Designing a minibinder against an integron-associated effector binding protein

The target is an integron-associated effector binding protein domain-containing protein from Bacilli, and the sequence used here may represent just one domain of it.

Target sequence: MELTIIEKIRTNNFTEALVAEKIMTLWQTALNKLSEKPEVIYALYDNYQSDYRGDYDLSIAWSGNQAKGTKEINPNKNYREFLVDPELEQGVFVKWQEIWALEEAGLLVRAYGTDYEIYDNQGNISIFIEIK

Its binding site spans helices, strands and loops, mixing aromatic and aliphatic side chains with polar groups. The starting binder has 66 residues and meets this surface with a helix, the loop leading into it and several strands.

Starting binder sequence: QDSENTREFRLRFLDEDGEPRVARFRVTRDGKKLTFEQLDDVPLPRFAPILSAFMHSVRYAFFRPQ

This is the structural model for those sequences.
């Protein structure tokens, strides 16, 4: 599947002093650049320095046409899907805590290639974790 | 709600110590553009998916298909 990257940043959840500002700016810029109103938005995590504690790239993308660049989600890679409960406050954070707990327990062996979140037009969120 | 094109949104999250926090935003729509203004000094969460979910929910509220 080929996606058009709208905006990209490089950051770190633990060491970046302005992480929240960078992420809010990323989203605001990406949303304001859309000339068409896409039904589905992707958040792409790649170029991991190490594991989730290290530096990574975060991109906002969609399936439309854009000049910024492209990202291919390789169909030959294996992914584990995690569905976010839309009725749970902070459901996306809770689901990521579950993912991290599984990884630390050795029950989820992450590849740290490309991970992504799908934000659909019905308010649903899905997380896809690349596995070995 | 404040008006058709200007609405207040609340980002509810747990901080690093597990304490509930609320950050307030005024969001103004001008056509397809949204402008975000934080109305308080609450430090925002460091975890991207919390912020991403919030940004998506605000967009959905203004541009929902139904």
């Amino acid at each position: 599947m080929e996606l058009t990257i709208i905006e990209k940043i490089r950051t770190n959840n633990f060491t970046e002093a302005l992480v929240a500002e960078k992420i809010m700016t990323l989203w605001q810029t990406a949303l304001n650049k859309l000339s068409e109103k896409p039904e589905v938005i992707y958040a792409l995590y790649d170029n991991y320095q190490s594991d989730y504690r290290g530096d990574y790239d975060l991109s906002i993308a969609w399936s439309g046409n854009q000049a910024k660049g492209t990202k291919e989600i390789n169909p030959n890679k294996n992914y584990r899907e995690f569905l976010v409960d839309p009725e749970l406050e902070q459901g996306v954070f809770v689901k990521w805590q579950e993912i991290w707990a599984l990884e630390e327990a050795g029950l989820l062996v992450r590849a740290y290639g490309t991970d992504y979140e799908i934000y659909d037009n019905q308010g649903n969120i899905s997380i896809f974790i690349e596995i070995k | 709600q404040d008006s058709e094109n200007t609405r207040e949104f609340r980002l509810r999250f747990l901080d690093e110590d597990g304490e509930p926090r609320v950050a307030r935003f005024r969001v103004t729509r001008d056509g397809k553009k949204l402008t975000f203004e934080q109305l308080d000094d609450v430090p925002l969460p460091r975890f991207a998916p919390i912020l991403s979910a919030f940004m998506h929910s605000v967009r959905y509220a203004f541009f929902r298909p139904q």

All structures and binding effects here come from modelling interfaces and scoring them, not from measurement. Each variant is made from the best design so far and compared with it, and every mutation is in the binder.

Variant 1. What follows from L to N at position 14, F to V at position 47 and S to F at position 52? Binder L14 grazes target Q90, while F47 rests against the target's F93, W96 and W100. Binder S52 hydrogen-bonds to target W27 and touches Y119. Prediction: binding is greatly reduced, and the starting design stays. No reliable pose emerges. Lost aromatic packing or crowding at position 52 could be responsible.

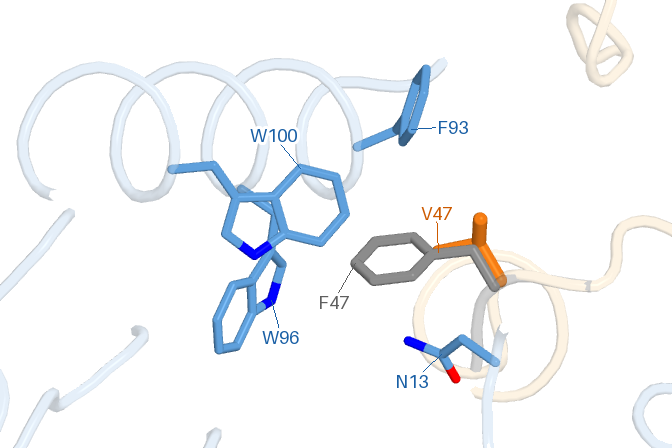
F to V at position 47 is overlaid on the earlier pose, with the old side chain gray, the new one orange and target N13, F93, W96 and W100 blue. These views use one predicted model apiece and draw its polar contacts as dashes; the text counts only contacts that most of the models share.

Variant 2. How does the binder respond to P to K at position 45, P to H at position 49 and L to E at position 51? On the target, the first proline brushes A20, the second meets V92, W96 and E117, and the leucine covers A20, I23 and M24. Prediction: the variant ranks far worse. It cannot be placed with confidence, perhaps because a charged glutamate suits the leucine's nonpolar patch poorly.

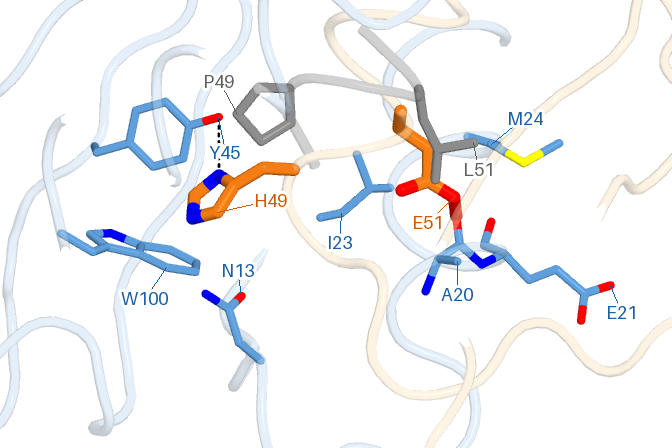
P to H at position 49 and L to E at position 51 appear with target A20, I23, M24 and Y45.

Variant 3. What about F to Y at position 36, H to K at position 56 and R to Y at position 59? Binder F36 touches target Q28, H56 touches target Y119, and R59 lies against target L31 and P38. Prediction: binding is much reduced. Binder Y36 adds target M24 and K56 adds target I41, while Y59 loses target P38. These modest shifts do not explain so large a drop.

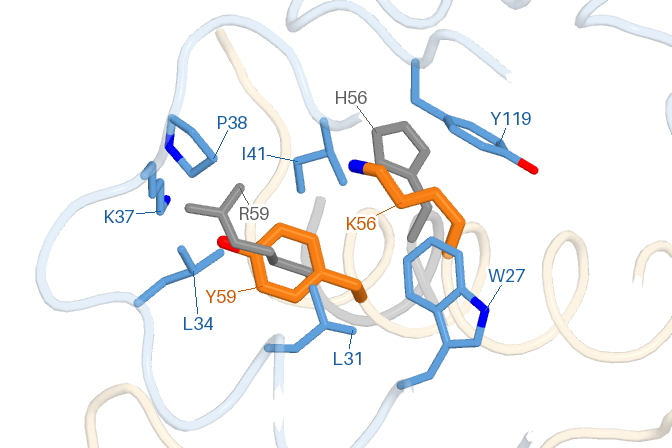
R to Y at position 59 and H to K at position 56 are shown with target L31, P38, I41 and Y119.

Variant 4. What happens with K to P at position 32 and P to K at position 49? Binder K32 only skims target L34, and P49 sits against target V92, W96 and E117. Prediction: binding is essentially unchanged, so neither mutation is kept. The new proline meets target S35 and E36, and the new lysine lies along target Y45, W96 and W100. Binder L51 loses target M24, so gains and losses may cancel.

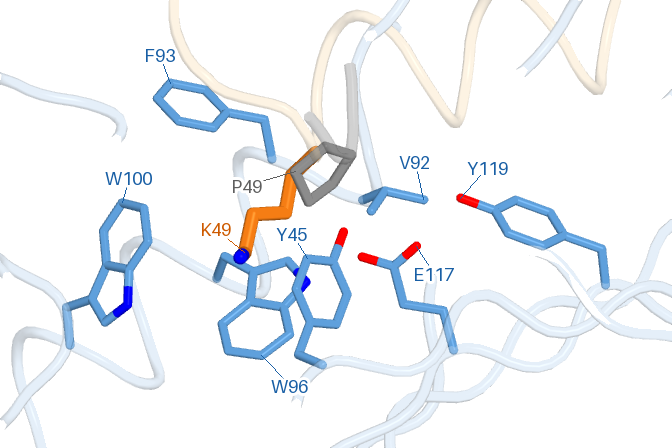
P to K at position 49 is shown among target Y45, V92, W96, W100 and E117.

Variant 5. Where do R to H at position 29, H to F at position 56 and F to L at position 63 lead? Binder R29 has no consistent target contact, H56 leans on target Y119, and F63 grazes target K37. Prediction: the variant ranks about the same and is set aside. Binder F56 keeps target Y119 and adds D120 and G123, while the other new residues make no lasting contact. One ring can apparently replace another here.

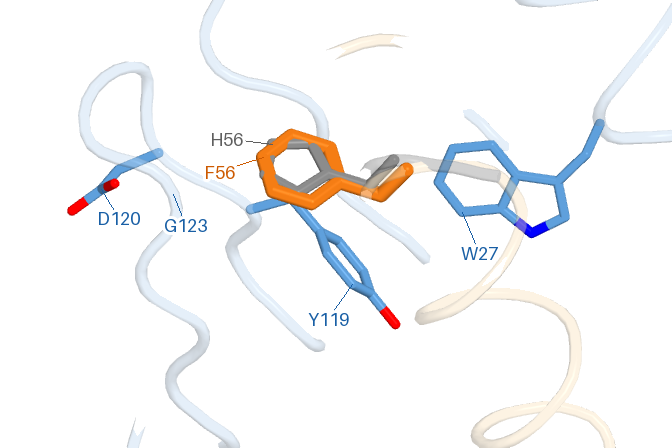
H to F at position 56 appears beside target W27, Y119, D120 and G123.

Variant 6. What is the effect of K to S at position 32, L to I at position 44 and R to H at position 46? Binder K32 skims target L34, and L44 touches target A20. The arginine hydrogen-bonds to the backbone of target N13 and E16 and rests on V19. Prediction: the mutations greatly weaken binding. No dependable pose is found. Histidine may be too short to replace the arginine's hydrogen bonds, although its effect is not isolated.

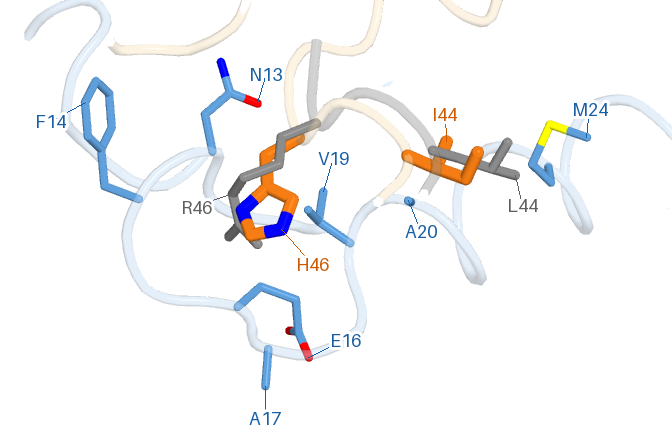
R to H at position 46 and L to I at position 44 appear with target N13, E16, V19 and A20.

Variant 7. How do L to F at position 51 and M to I at position 55 fare? The leucine contacts target A20, I23 and M24, and the methionine contacts target M24, W27 and Q28. Prediction: the pair ranks far worse. The binder's placement becomes uncertain. Both replacements are hydrophobic, which suggests that shape also matters against this target helix.

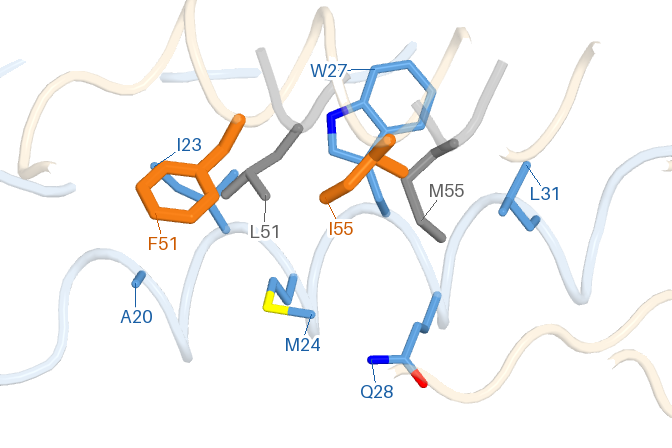
M to I at position 55 and L to F at position 51 are drawn with target I23, M24, W27 and Q28.

Variant 8. What comes of L to W at position 34 and Y to D at position 60? Binder L34 makes a backbone hydrogen bond to target N32, and Y60 lies against target N121 and Q122. Prediction: binding is reduced. The tryptophan adds a backbone bond to target Q28 and packing against L31 and N32, but the aspartate scarcely reaches target N121. Losing the tyrosine ring may outweigh those gains.

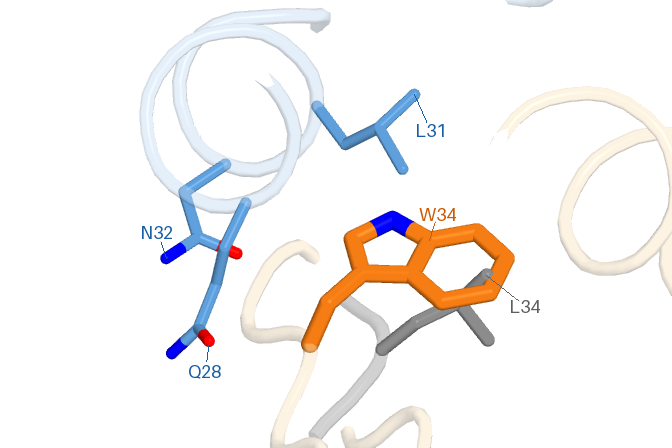
L to W at position 34 is shown beside target Q28, L31 and N32.

Variant 9. And what of L to M at position 34 with H to Y at position 56? The leucine's backbone bonds to target N32, and the histidine touches target Y119. Prediction: binding is about unchanged, and the starting design remains the best design so far. The methionine adds target Q28 and L31. The tyrosine meets target W27, Y119 and G123 and hydrogen-bonds to the D120 backbone. Binder P49 loses target V92, but the contacts do not clearly explain the tie.

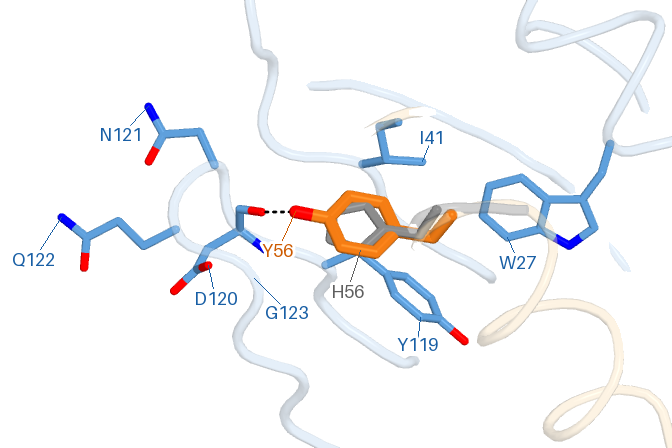
H to Y at position 56 appears with target W27, Y119, D120 and G123.

Variant 10. What should we expect from F to Y at position 36 and P to G at position 49? The phenylalanine touches target Q28, and the proline meets target V92, W96 and E117. Prediction: this variant ranks far worse. The tyrosine retains target Q28, whereas the glycine only brushes its neighbors. Glycine may leave a gap and loosen the binder helix, though the tyrosine could also contribute.

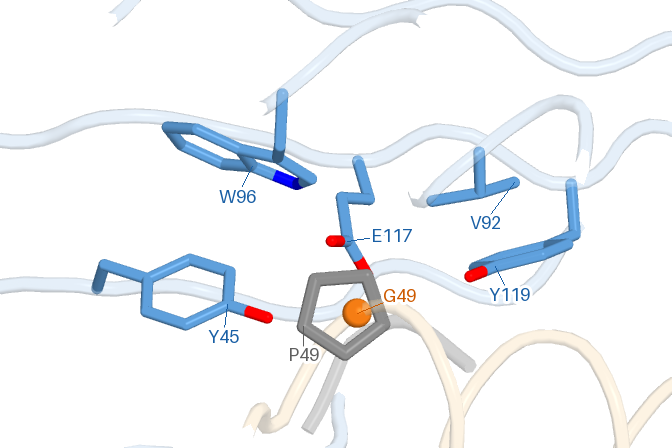
P to G at position 49 is drawn among target Y45, V92, W96, E117 and Y119.

Variant 11. How do R to N at position 12, F to Y at position 13 and R to W at position 59 compare? Binder R12 touches target E89, F13 grazes target Q90, and R59 meets target L31 and P38. Prediction: binding is improved, and all three mutations are carried forward. The asparagine hydrogen-bonds to target E89 and, through backbone, to Q90, while the tyrosine remains peripheral. The tryptophan covers target L31, L34, P38 and I41. Its broad ring plausibly suits this nonpolar patch, but the credit cannot be divided.

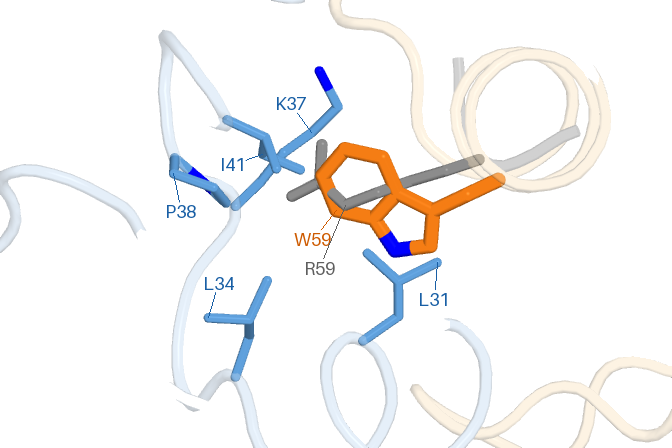
R to W at position 59 is shown with target L31, L34, K37, P38 and I41.

Variant 12. What happens after F to M at position 47, A to G at position 48 and L to I at position 51? Binder F47 now contacts target N13, F14 and W100, A48 touches target I23, and L51 covers target A20, I23 and M24. Prediction: binding is sharply reduced. The isoleucine keeps the leucine's partners, but the methionine holds only target W100 and the glycine makes glancing contacts. Thinner packing and a more flexible helix start are possible causes.

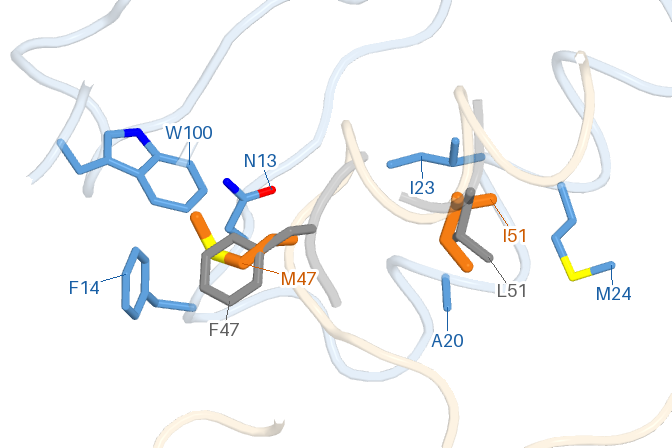
F to M at position 47 and L to I at position 51 appear with target F14, I23, M24 and W100.

Variant 13. What do R to I at position 46 and W to I at position 59 bring? The arginine now bonds to the backbone of target N13, F14 and E16, and the tryptophan covers target L31, L34, P38 and I41. Prediction: the variant ranks far worse. The pose shifts, with binder I46 just skimming target N13 and V19, and binder I59 touching target W27 and L31. Lost hydrogen bonds and narrower packing may both matter.

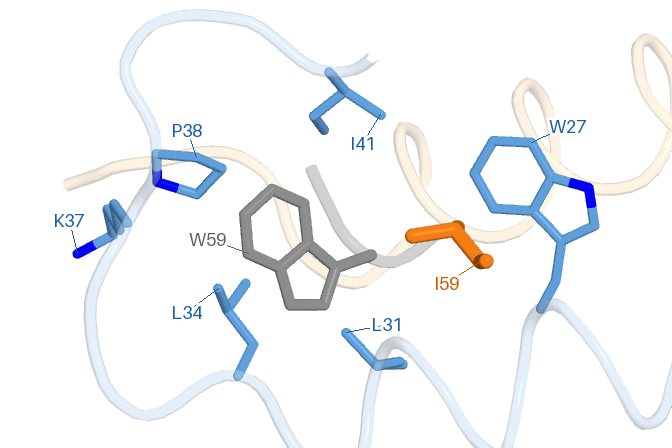
W to I at position 59 is drawn with target W27, L31, L34, P38 and I41.

Variant 14. How about L to A at position 34, R to G at position 46 and S to M at position 52? The leucine's backbone bonds to target Q28 and N32, the arginine holds the target's N13 loop, and the serine bonds to target W27. Prediction: together they greatly weaken binding. Alanine preserves the backbone bonds, and methionine reaches target I23, W27, A43, L58 and I60. That packing apparently cannot offset the hydrogen bonds lost at positions 46 and 52.

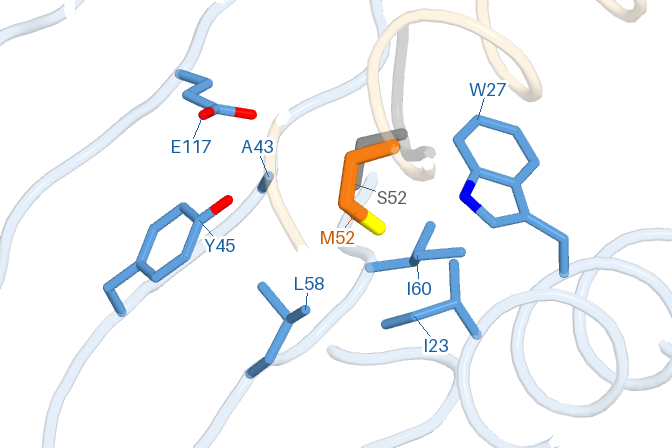
S to M at position 52 appears among target I23, W27, A43, L58 and I60.

Variant 15. What results from K to L at position 32 and P to Q at position 49? The lysine now hydrogen-bonds to the backbone of target S35, and the proline touches target W96 and E117. Prediction: the variant ranks better and becomes the best design so far. Leucine lies against target S35 and E36, while glutamine meets target Y45, W96 and W100 and hydrogen-bonds to N13. Variant 4 packs similarly without that bond, so the neutral amide may help, although neither mutation is tested alone.

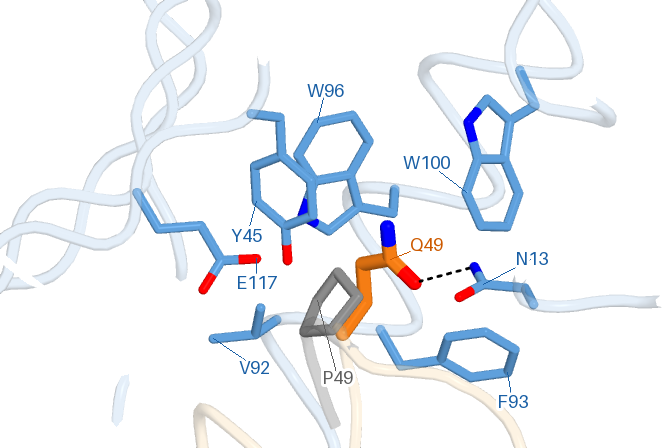
P to Q at position 49 is shown with target N13, Y45, W96 and W100.

Variant 16. Where does F to Y at position 36 with R to I at position 46 land? The phenylalanine rests on target Q28, and the arginine bonds to the backbone of target N13, F14 and E16. Prediction: binding is greatly reduced. The model settles on no trustworthy pose. Isoleucine's side chain cannot donate hydrogen bonds, a plausible cause, but the tyrosine also appears only in poorly ranked variants.

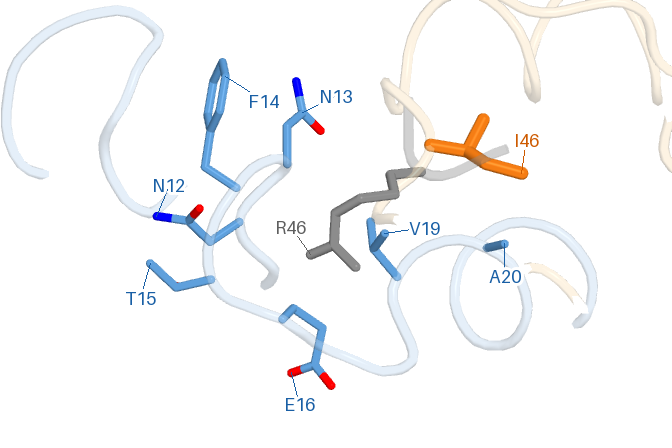
R to I at position 46 is drawn beside target N13, F14, E16 and V19.

Variant 17. What changes with F to L at position 36, R to F at position 46 and F to L at position 63? Binder F36 touches target Q28, R46 holds the target's N13 loop, and F63 now rests on target K37. Prediction: the combination ranks far worse. Binder L36 meets target M24, and L63 only grazes target L31. The new phenylalanine keeps target V19 but makes no bonds to the loop, suggesting that bulk cannot substitute for them.

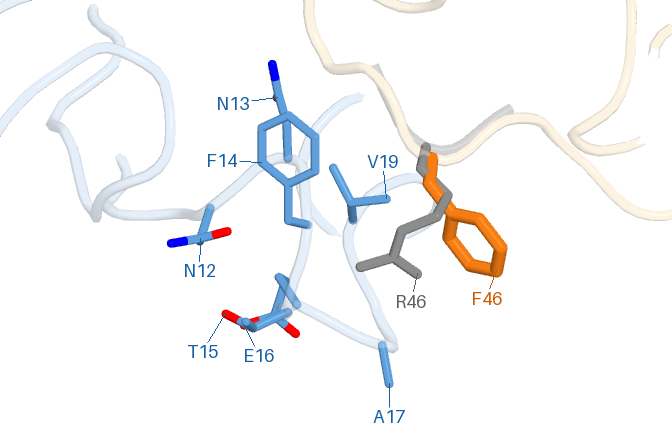
R to F at position 46 appears with target N13, F14, E16 and V19.

Variant 18. How do K to H at position 33, R to V at position 46 and F to M at position 63 perform? On the target, the old residues contact N32, the N13 loop and K37, respectively. Prediction: binding is much reduced. Histidine and methionine gain hydrogen bonds involving backbone at target N32 and K37, but valine hardly reaches target N13 and V19. Losing the arginine's bonds is again the likeliest explanation.

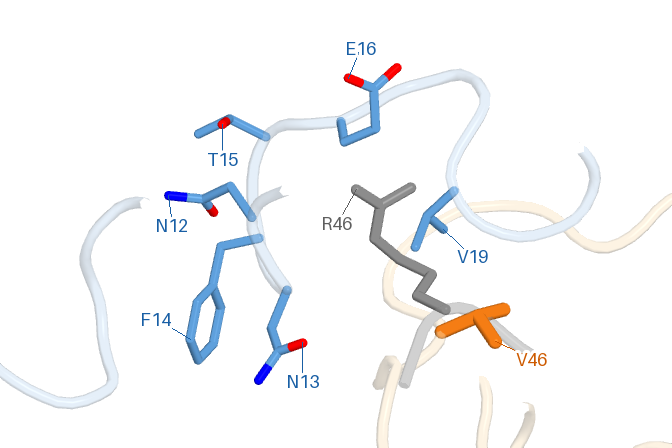
R to V at position 46 is shown beside target N13, F14, E16 and V19.

The best design overall is variant 15, which ranks far better than the start in predicted binding and has a confidently modelled interface. It carries R to N at position 12, F to Y at position 13, K to L at position 32, P to Q at position 49 and R to W at position 59.

Final binder sequence: QDSENTREFRLNYLDEDGEPRVARFRVTRDGLKLTFEQLDDVPLPRFAQILSAFMHSVWYAFFRPQ

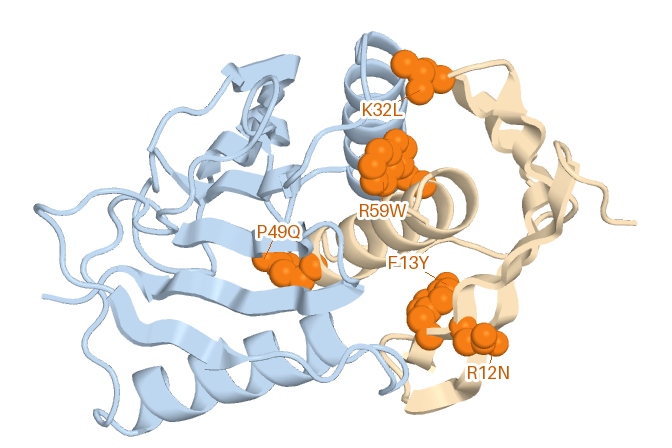
The final complex has the target in pale blue and the binder in pale orange, with side chains that differ from the start as orange spheres.

So what does this target want from a binder? The predictions favor arginine at binder position 46, donating hydrogen bonds to the backbone of target N13, F14 and E16. Every variant replacing it ranks far worse, though always with other mutations present. Nearby, they favor phenylalanine at 47 and glutamine at 49 against the target's aromatic residues and N13.

Along the binder helix, the favored pattern is alanine at 48, leucine at 51 and methionine at 55 for nonpolar packing, a small hydrogen-bonding serine at 52, a broad tryptophan at 59 and tyrosine at 60. Position 56 appears to tolerate several rings. Outside the helix, the best design uses asparagine at 12 for hydrogen bonding, and leucine at 32 and phenylalanine at 36 for packing.

With the caution that the mutations come in groups, the predictions argue against glycine at 48 or 49, charge at 51, bulk at 52, aspartate at 60 and replacing binder F36 or F47. Above all, they disfavor trading the hydrogen bonds of binder R46 for extra contacts elsewhere.